# Reading a nanobody interface on a DUF393 domain-containing protein

The surface this nanobody covers has two main parts: a helical stretch bearing alanines and a phenylalanine, and a short strand with backbone available for hydrogen bonds. Charged residues lie around them. The target is a DUF393 domain-containing protein from Alphaproteobacteria.

Target sequence: MPQLTIWYNTRCPVCDAGIDWQRNKLLALVKSGRIAFKDINEQPEALAAFGADVDDVRRRLHATDEDGQLITGADVALLLWKLTPGEGWLATLLGNRVLRPLTRFGYDRFADVLFAWNKRKGHW

Starting nanobody: QLQLVESGGGLVQAGGSLRLSCTASGSTATIGWFRQGPGKEREFVAVIDLIKRKIYYVDSVKGRFTISRDNAKNTLYLQMNSLKSEDTAVYYCAAVALENPHRLYWGKGTRVTVSS

Predicted starting complex, target first:
């Protein structure tokens, strides 16, 4: 069982490309089974136990860990940086108590714009 | 914190039926079932979202499994009909507590074995 599962939306071309880019930097962890990247469109009910549906993943990245914890939004990005060789300093910098609210705000604004763009383009 | 106790597992022949029960120690926002077959990842089976008042099933069990709830006993049921060998797994009750929506709690599991 993976320590971390990243739930993303392949119908968003930007999200799909971004996840592909990050997955390639994490291949050792993927091959060892420590991280999994899963397309919510293939398993729409995967997060229903958390009260989250496909639309929630369309709006924000979601991650689940082996302890049953749900992580969303910017906190997923910070976690991925922490786990990626050479990017841990970004997680430390942008994820500290002072900057974390700003990081979440910036992520949320970017994600909202991207969600609106995808809807306008009819990607789902 | 939230305690979940499953019962009802056992050995059954293919095509048979079995009913699982799960009793929760407190109020839940969601409650449902996952299963883990031999050598496989734990997978979603069915859940009731009590806030949205919606029921979800994984495609492979739709039409065969029915989830229901007895509010007075705080107990969830999974009626499993037309069982197949691929349904063989440990079935886990899982729930999100009303006061802690980011944490999924698990029961200890109940084994279901479907023989051919």
């Amino acid at each position: 069982m993976p320590q971390l599962t990243i739930w993303y939306n392949t119908r968003c071309p930007v999200c799909d490309a971004g996840i592909d880019w990050q997955r390639n930097k994490l291949l050792a962890l993927v091959k060892s089974g420590r991280i999994a990247f899963k397309d919510i469109n293939e398993q729409p009910e995967a997060l229903a136990a958390f009260g989250a549906d496909v639309d929630d993943v369309r709006r924000r990245l979601h991650a689940t860990d082996e302890d049953g914890q749900l992580i969303t939004g910017a906190d997923v990005a910070l976690l991925l940086w922490k786990l990626t060789p050479g990017e841990g300093w970004l997680a430390t910098l942008l994820g500290n108590r002072v900057l974390r609210p700003l990081t979440r705000f910036g992520y949320d604004r970017f994600a909202d714009v991207l969600f609106a763009w995808n809807k306008r383009k009819g990607h789902w | 914190q939230l305690q979940l106790v499953e019962s009802g597992g056992g050995l059954v022949q293919a095509g048979g039926s079995l009913r699982l029960s799960c009793t929760a120690s407190g109020s839940t926002a969601t409650i449902g079932w996952f299963r883990q077959g031999p050598g496989k990842e734990r997978e979603f089976v069915a859940v009731i979202d009590l806030i949205k008042r919606k029921i979800y099933y994984v495609d492979s069990v739709k039409g065969r499994f029915t989830i229901s709830r007895d509010n007075a006993k705080n107990t969830l049921y999974l009626q499993m009909n037309s069982l197949k060998s691929e349904d063989t797994a440990v079935y886990y009750c899982a729930a999100v507590a009303l006061e802690n929506p980011h944490r999924l709690y698990w029961g200890k599991g109940t084994r279901v074995t479907v023989s051919s």

All structures and outcomes here are a model's predictions, and none comes from an experiment. Residues are numbered sequentially along each chain, without an antibody scheme. Each round ranks a variant against the current lead, initially the starting nanobody.

## Round 1: P101->R

Problem: What does P101->R do in CDR3, the binder's third variable loop?

Solution: The predicted chance of binding hardly moves, so the start remains the lead. Proline and arginine both merely graze target F50, although binder R103 gains contact with target Q69.

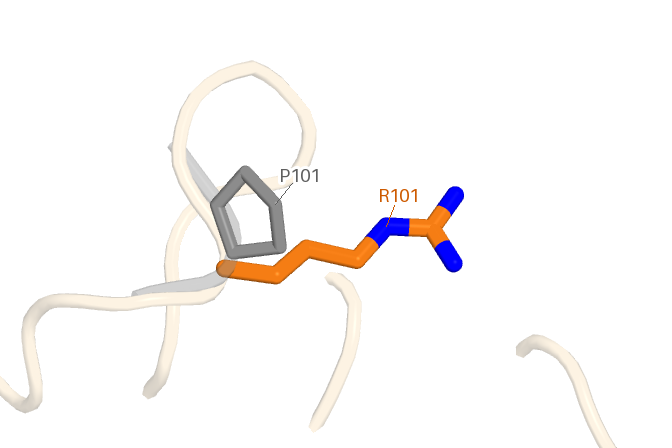
P101->R, with the old side chain gray and the new orange; target residues, blue in close-ups, are too distant to appear. Only one of the repeated predictions is pictured each time, with dashes for its possible hydrogen bonds; the text counts only contacts that most of the models share.

## Round 2: P101->L and H102->N

Problem: How do P101->L and H102->N fare together?

Solution: The model finds this variant more likely to bind, and it becomes the current lead. L101 still only brushes target F50, N102 keeps histidine's backbone hydrogen bond to target L70, and binder R103 gains contact with target Q69. That contact brought no benefit in round 1, so the gain is unexplained, and neither swap can claim it alone.

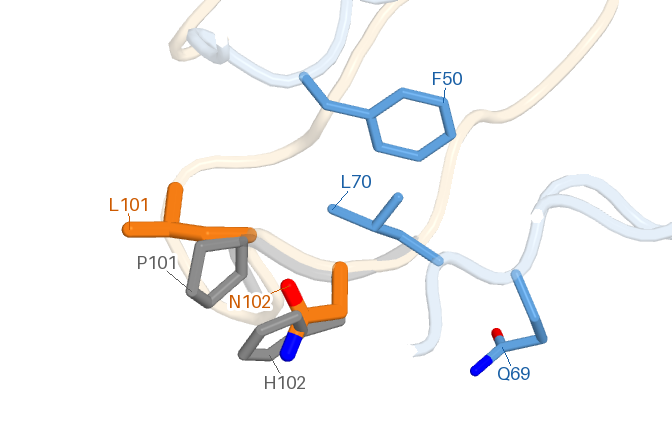
P101->L and H102->N beside target F50, Q69 and L70.

## Round 3: N102->L and L104->Y

Problem: What follows from N102->L with L104->Y, both in CDR3?

Solution: Binding becomes far less likely, by the model, and both swaps are dropped. In the lead, N102 and L104 pair their backbones with target L70 and G68, while the leucine rests against target A49, F50 and G68. The variant cannot be placed reliably, and this round cannot separate the swaps.

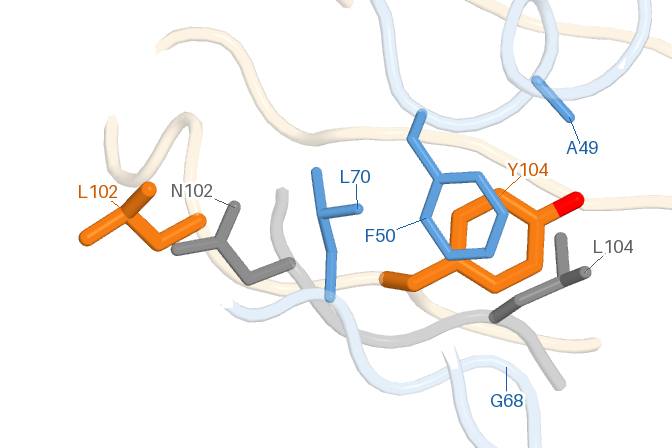
N102->L and L104->Y with target A49, F50, G68 and L70.

## Round 4: L104->D

Problem: What happens when L104->D introduces a negative charge?

Solution: The design is far less likely to bind, by the model, so leucine stays. No dependable arrangement emerges. Aspartate would plausibly pay to shed water against nonpolar target A49 and F50, where leucine sits comfortably.

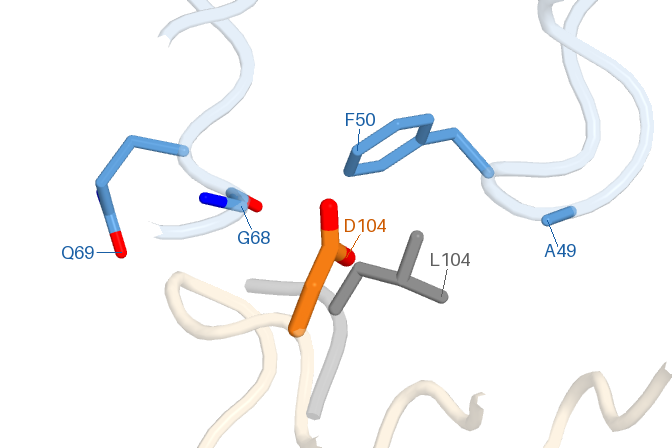
L104->D laid onto the lead's pose, near target A49, F50, G68 and Q69.

## Round 5: V96->M and L104->H

Problem: How does the model judge V96->M with L104->H, at opposite ends of CDR3?

Solution: It rates binding far less likely, and the lead stands. V96 and L104 both lie against target F50, whereas the variant has no trustworthy placement. Either longer methionine or polar histidine could upset that shared packing.

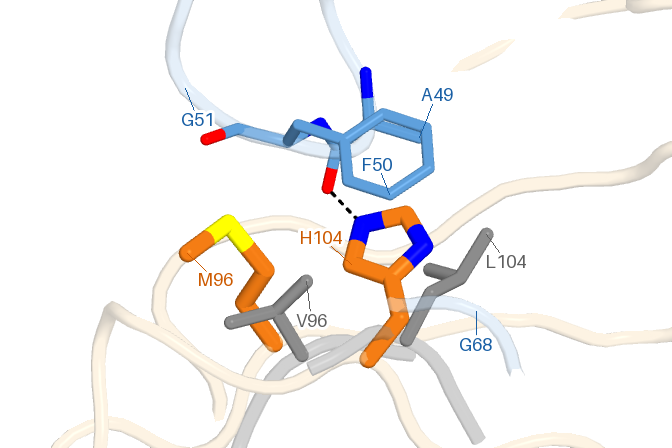
V96->M and L104->H around target A49, F50, G51 and G68.

## Round 6: V96->L

Problem: What does one extra carbon, V96->L, change?

Solution: Binding is predicted to be about as likely, and valine stays. Leucine reaches target A49 as well as F50, and binder K62 gains a salt bridge to target E45. Perhaps offsetting this, binder R103 loses its hydrogen bond to target D67, and binder L104 its packing on target G68.

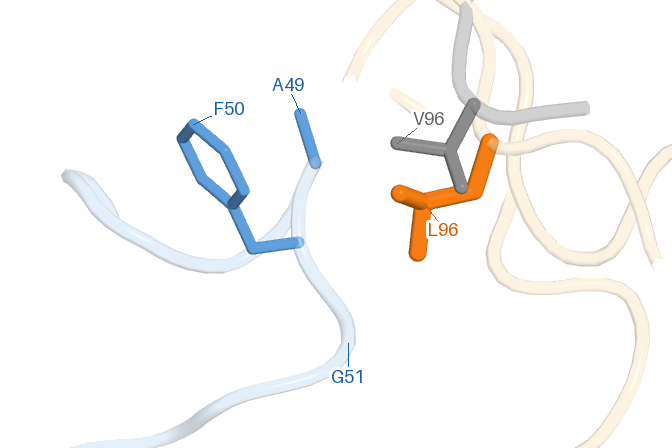
V96->L beside target A49, F50 and G51.

## Round 7: L104->Y

Problem: What does L104->Y do alone?

Solution: The modelled likelihood of binding falls sharply, so leucine is retained. Its fit against target A49, F50 and G68 gives way to an uncertain placement, possibly because tyrosine is too bulky. This swap could by itself account for round 3.

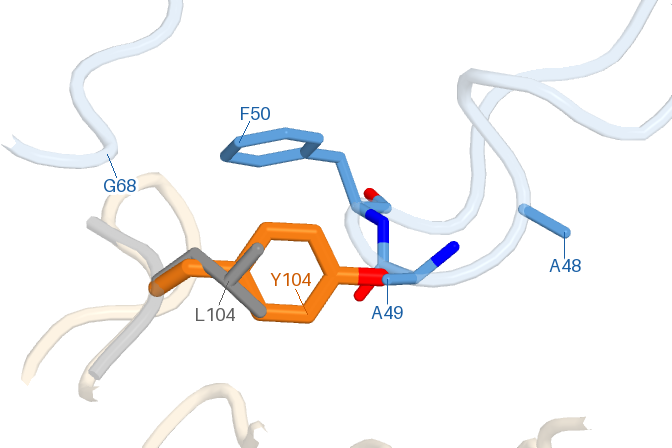
L104->Y laid onto the lead's pose, with target A48, A49, F50 and G68.

## Round 8: R103->K

Problem: Does it matter if R103->K exchanges one positive side chain for another?

Solution: The lysine variant is more likely to bind, by the model, and takes the lead. Both residues hydrogen-bond to the backbone of target D67 and lean on target Q69, so the contacts do not explain the difference.

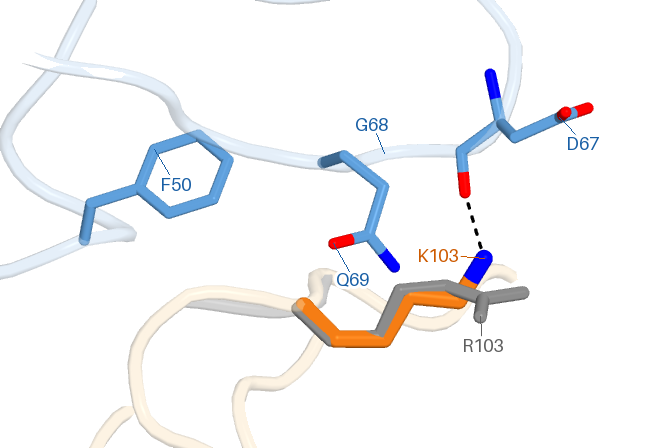
R103->K near target F50, D67, G68 and Q69.

## Round 9: K52->T

Problem: What comes of K52->T in CDR2?

Solution: The model makes binding less likely, and lysine stays. Its long side chain can reach the backbone of target G51 for a hydrogen bond, while threonine, probably too short, holds no lasting contact. Binder L104 also loses its packing against target A49.

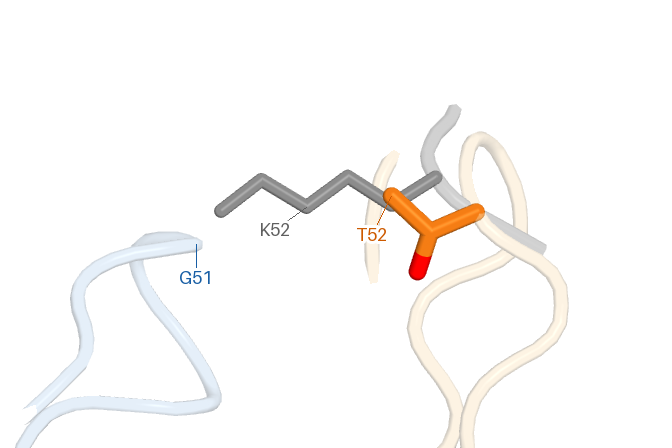
K52->T beside target G51.

## Round 10: Y56->I

Problem: How does Y56->I, just beyond CDR2, compare?

Solution: It is predicted to be more likely to bind and is carried forward. Tyrosine touches target A48, whereas isoleucine touches both A48 and E45. A compact, branched side chain may fit this surface better, even though binder R42 loses contact with target M1.

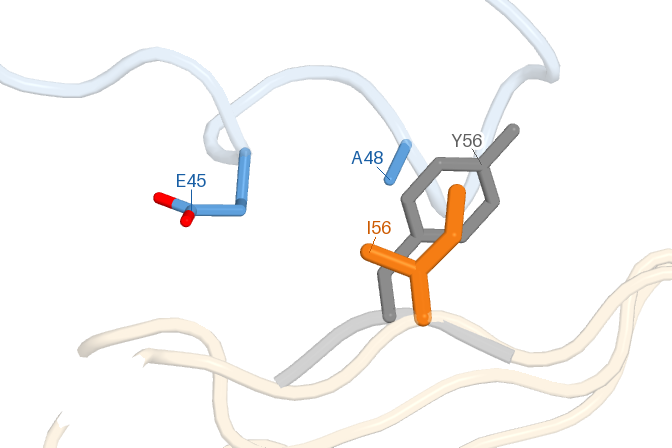
Y56->I with target E45 and A48.

## Round 11: V96->A

Problem: What results when V96->A shortens the side chain?

Solution: Binding is more likely, by the model, giving a new lead. Valine's packing on target F50 disappears, and alanine only skims target A49. Elsewhere, binder E41 gains packing on target M1 and P2, and binder R42 bonds to the backbone of target E66, while binder K103 loses its bond to target D67. The smaller residue may let the nanobody settle differently.

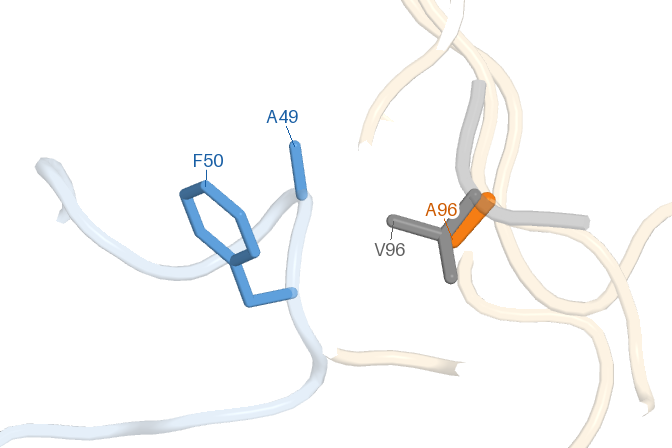
V96->A near target A49 and F50.

## Round 12: L104->P

Problem: What is the effect of L104->P?

Solution: The prediction makes binding far less likely, and the lead is unchanged. Leucine covers target A49 and F50 and pairs its backbone with target G68, but the variant finds no reliable position. Proline lacks a backbone NH and restricts the chain, which probably disrupts that pairing.

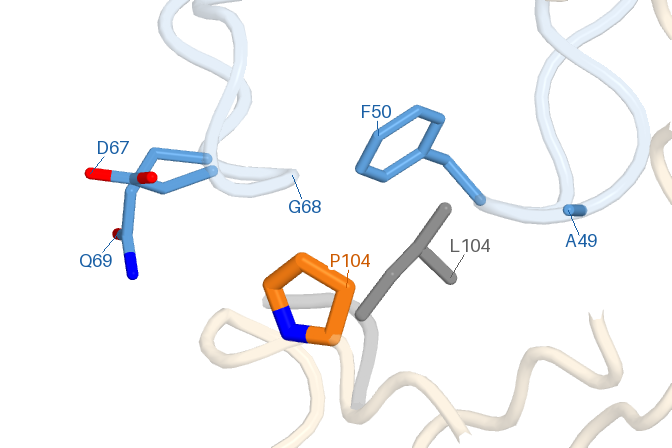
L104->P laid onto the lead's pose, near target A49, F50 and G68.

## Round 13: N102->H

Problem: What if N102->H restores the starting histidine?

Solution: The model sees about the same chance of binding, so asparagine remains. Both residues touch target L70 and bond to it through the backbone. This hints that P101->L mattered more in round 2, though the surrounding sequence now differs.

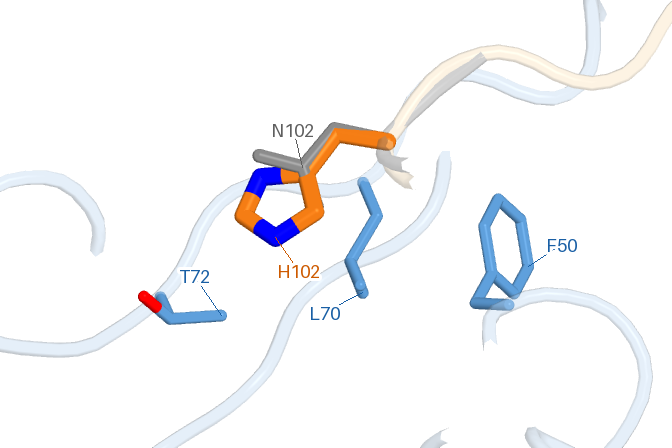
N102->H beside target F50, L70 and T72.

## Round 14: D49->R

Problem: How does a charge reversal in CDR2, D49->R, fare?

Solution: This variant is far less likely to bind, by the model, and is set aside. Aspartate scarcely meets target G51, yet with arginine the complex cannot be modelled with confidence. So slight a contact explains little; crowding or an altered loop shape is possible.

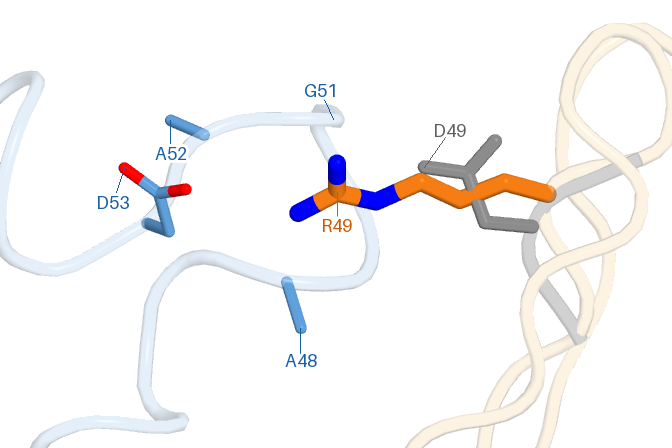
D49->R with target A48, G51, A52 and D53.

## Round 15: N102->H and K103->R

Problem: What if N102->H and K103->R restore two starting residues?

Solution: The predicted likelihood of binding stays level, and the lead holds. Contacts with target L70 and Q69 persist, and binder D59 adds a backbone hydrogen bond to target E45. Lysine's advantage in round 8 may therefore depend on its surroundings.

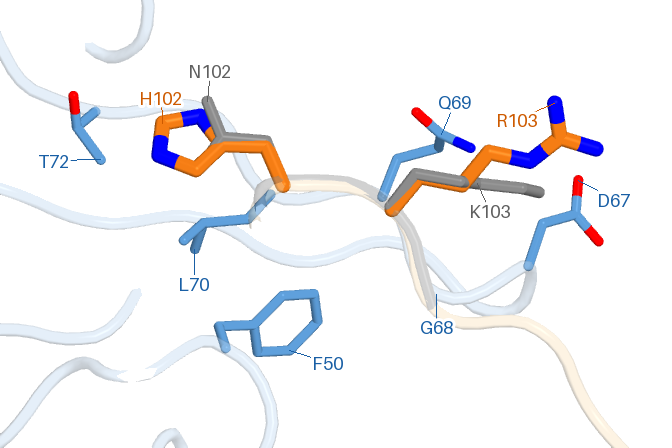
N102->H and K103->R along target D67, G68, Q69 and L70.

## Round 16: L104->Y

Problem: How does L104->Y behave now that the binder carries I56, A96 and K103?

Solution: By the model, binding is again far less likely, and leucine stays. Tyrosine keeps the packing on target A49 and F50 and bonds to A49's backbone, but a backbone bond to target Q69 replaces the pairing with G68. Binder K52 gains salt bridges to target D53 and D56, and binder F44 reaches target A49. Meanwhile, binder E41 loses target P2 and K38, and binder R42 loses target E66. The larger ring seems to push the nanobody into a less favorable position despite the new contacts.

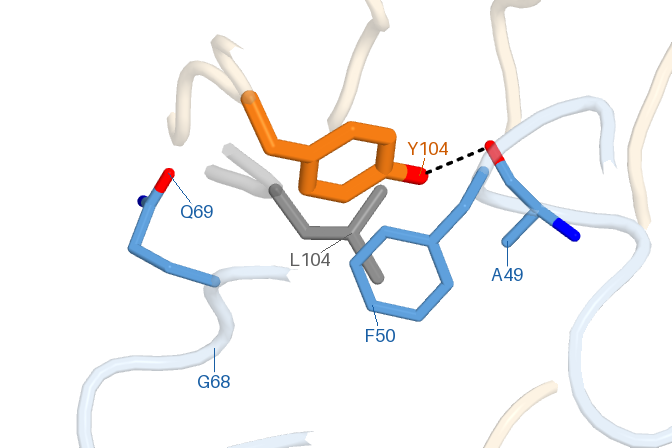
L104->Y beside target A49, F50, G68 and Q69.

## The best design and what the target favors

The best design is the lead from round 11, carrying Y56->I, V96->A, P101->L, H102->N and R103->K. The model rates it far more likely to bind than the start and is confident of its interface.

Final nanobody: QLQLVESGGGLVQAGGSLRLSCTASGSTATIGWFRQGPGKEREFVAVIDLIKRKIIYVDSVKGRFTISRDNAKNTLYLQMNSLKSEDTAVYYCAAAALENLNKLYWGKGTRVTVSS

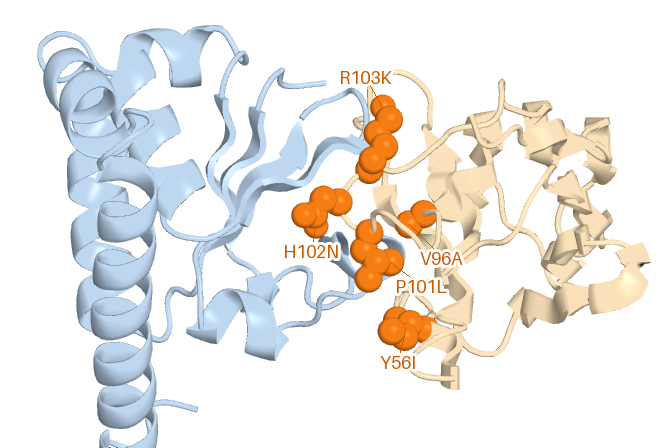
The final complex, target pale blue and binder pale orange, with side chains that differ from the start as orange spheres.

The predictions favor largely nonpolar cover for target A48, A49 and F50, supplied by binder T30, F34, F44, V47, I56 and L104. Size matters: isoleucine is preferred to tyrosine at 56, alanine to valine at 96, and leucine to every alternative tried at 104.

Along the target's strand, they favor backbone pairing from binder positions 102 and 104 to L70 and G68. Asparagine or histidine serves at 102, and lysine matches or beats arginine at 103, depending on context. Around the edges, the favored design keeps acidic E41 paired with target K38 and a long hydrogen-bond donor, K52, reaching target G51. The predictions argue against threonine at binder position 52, arginine at 49, and aspartate, tyrosine or proline at 104.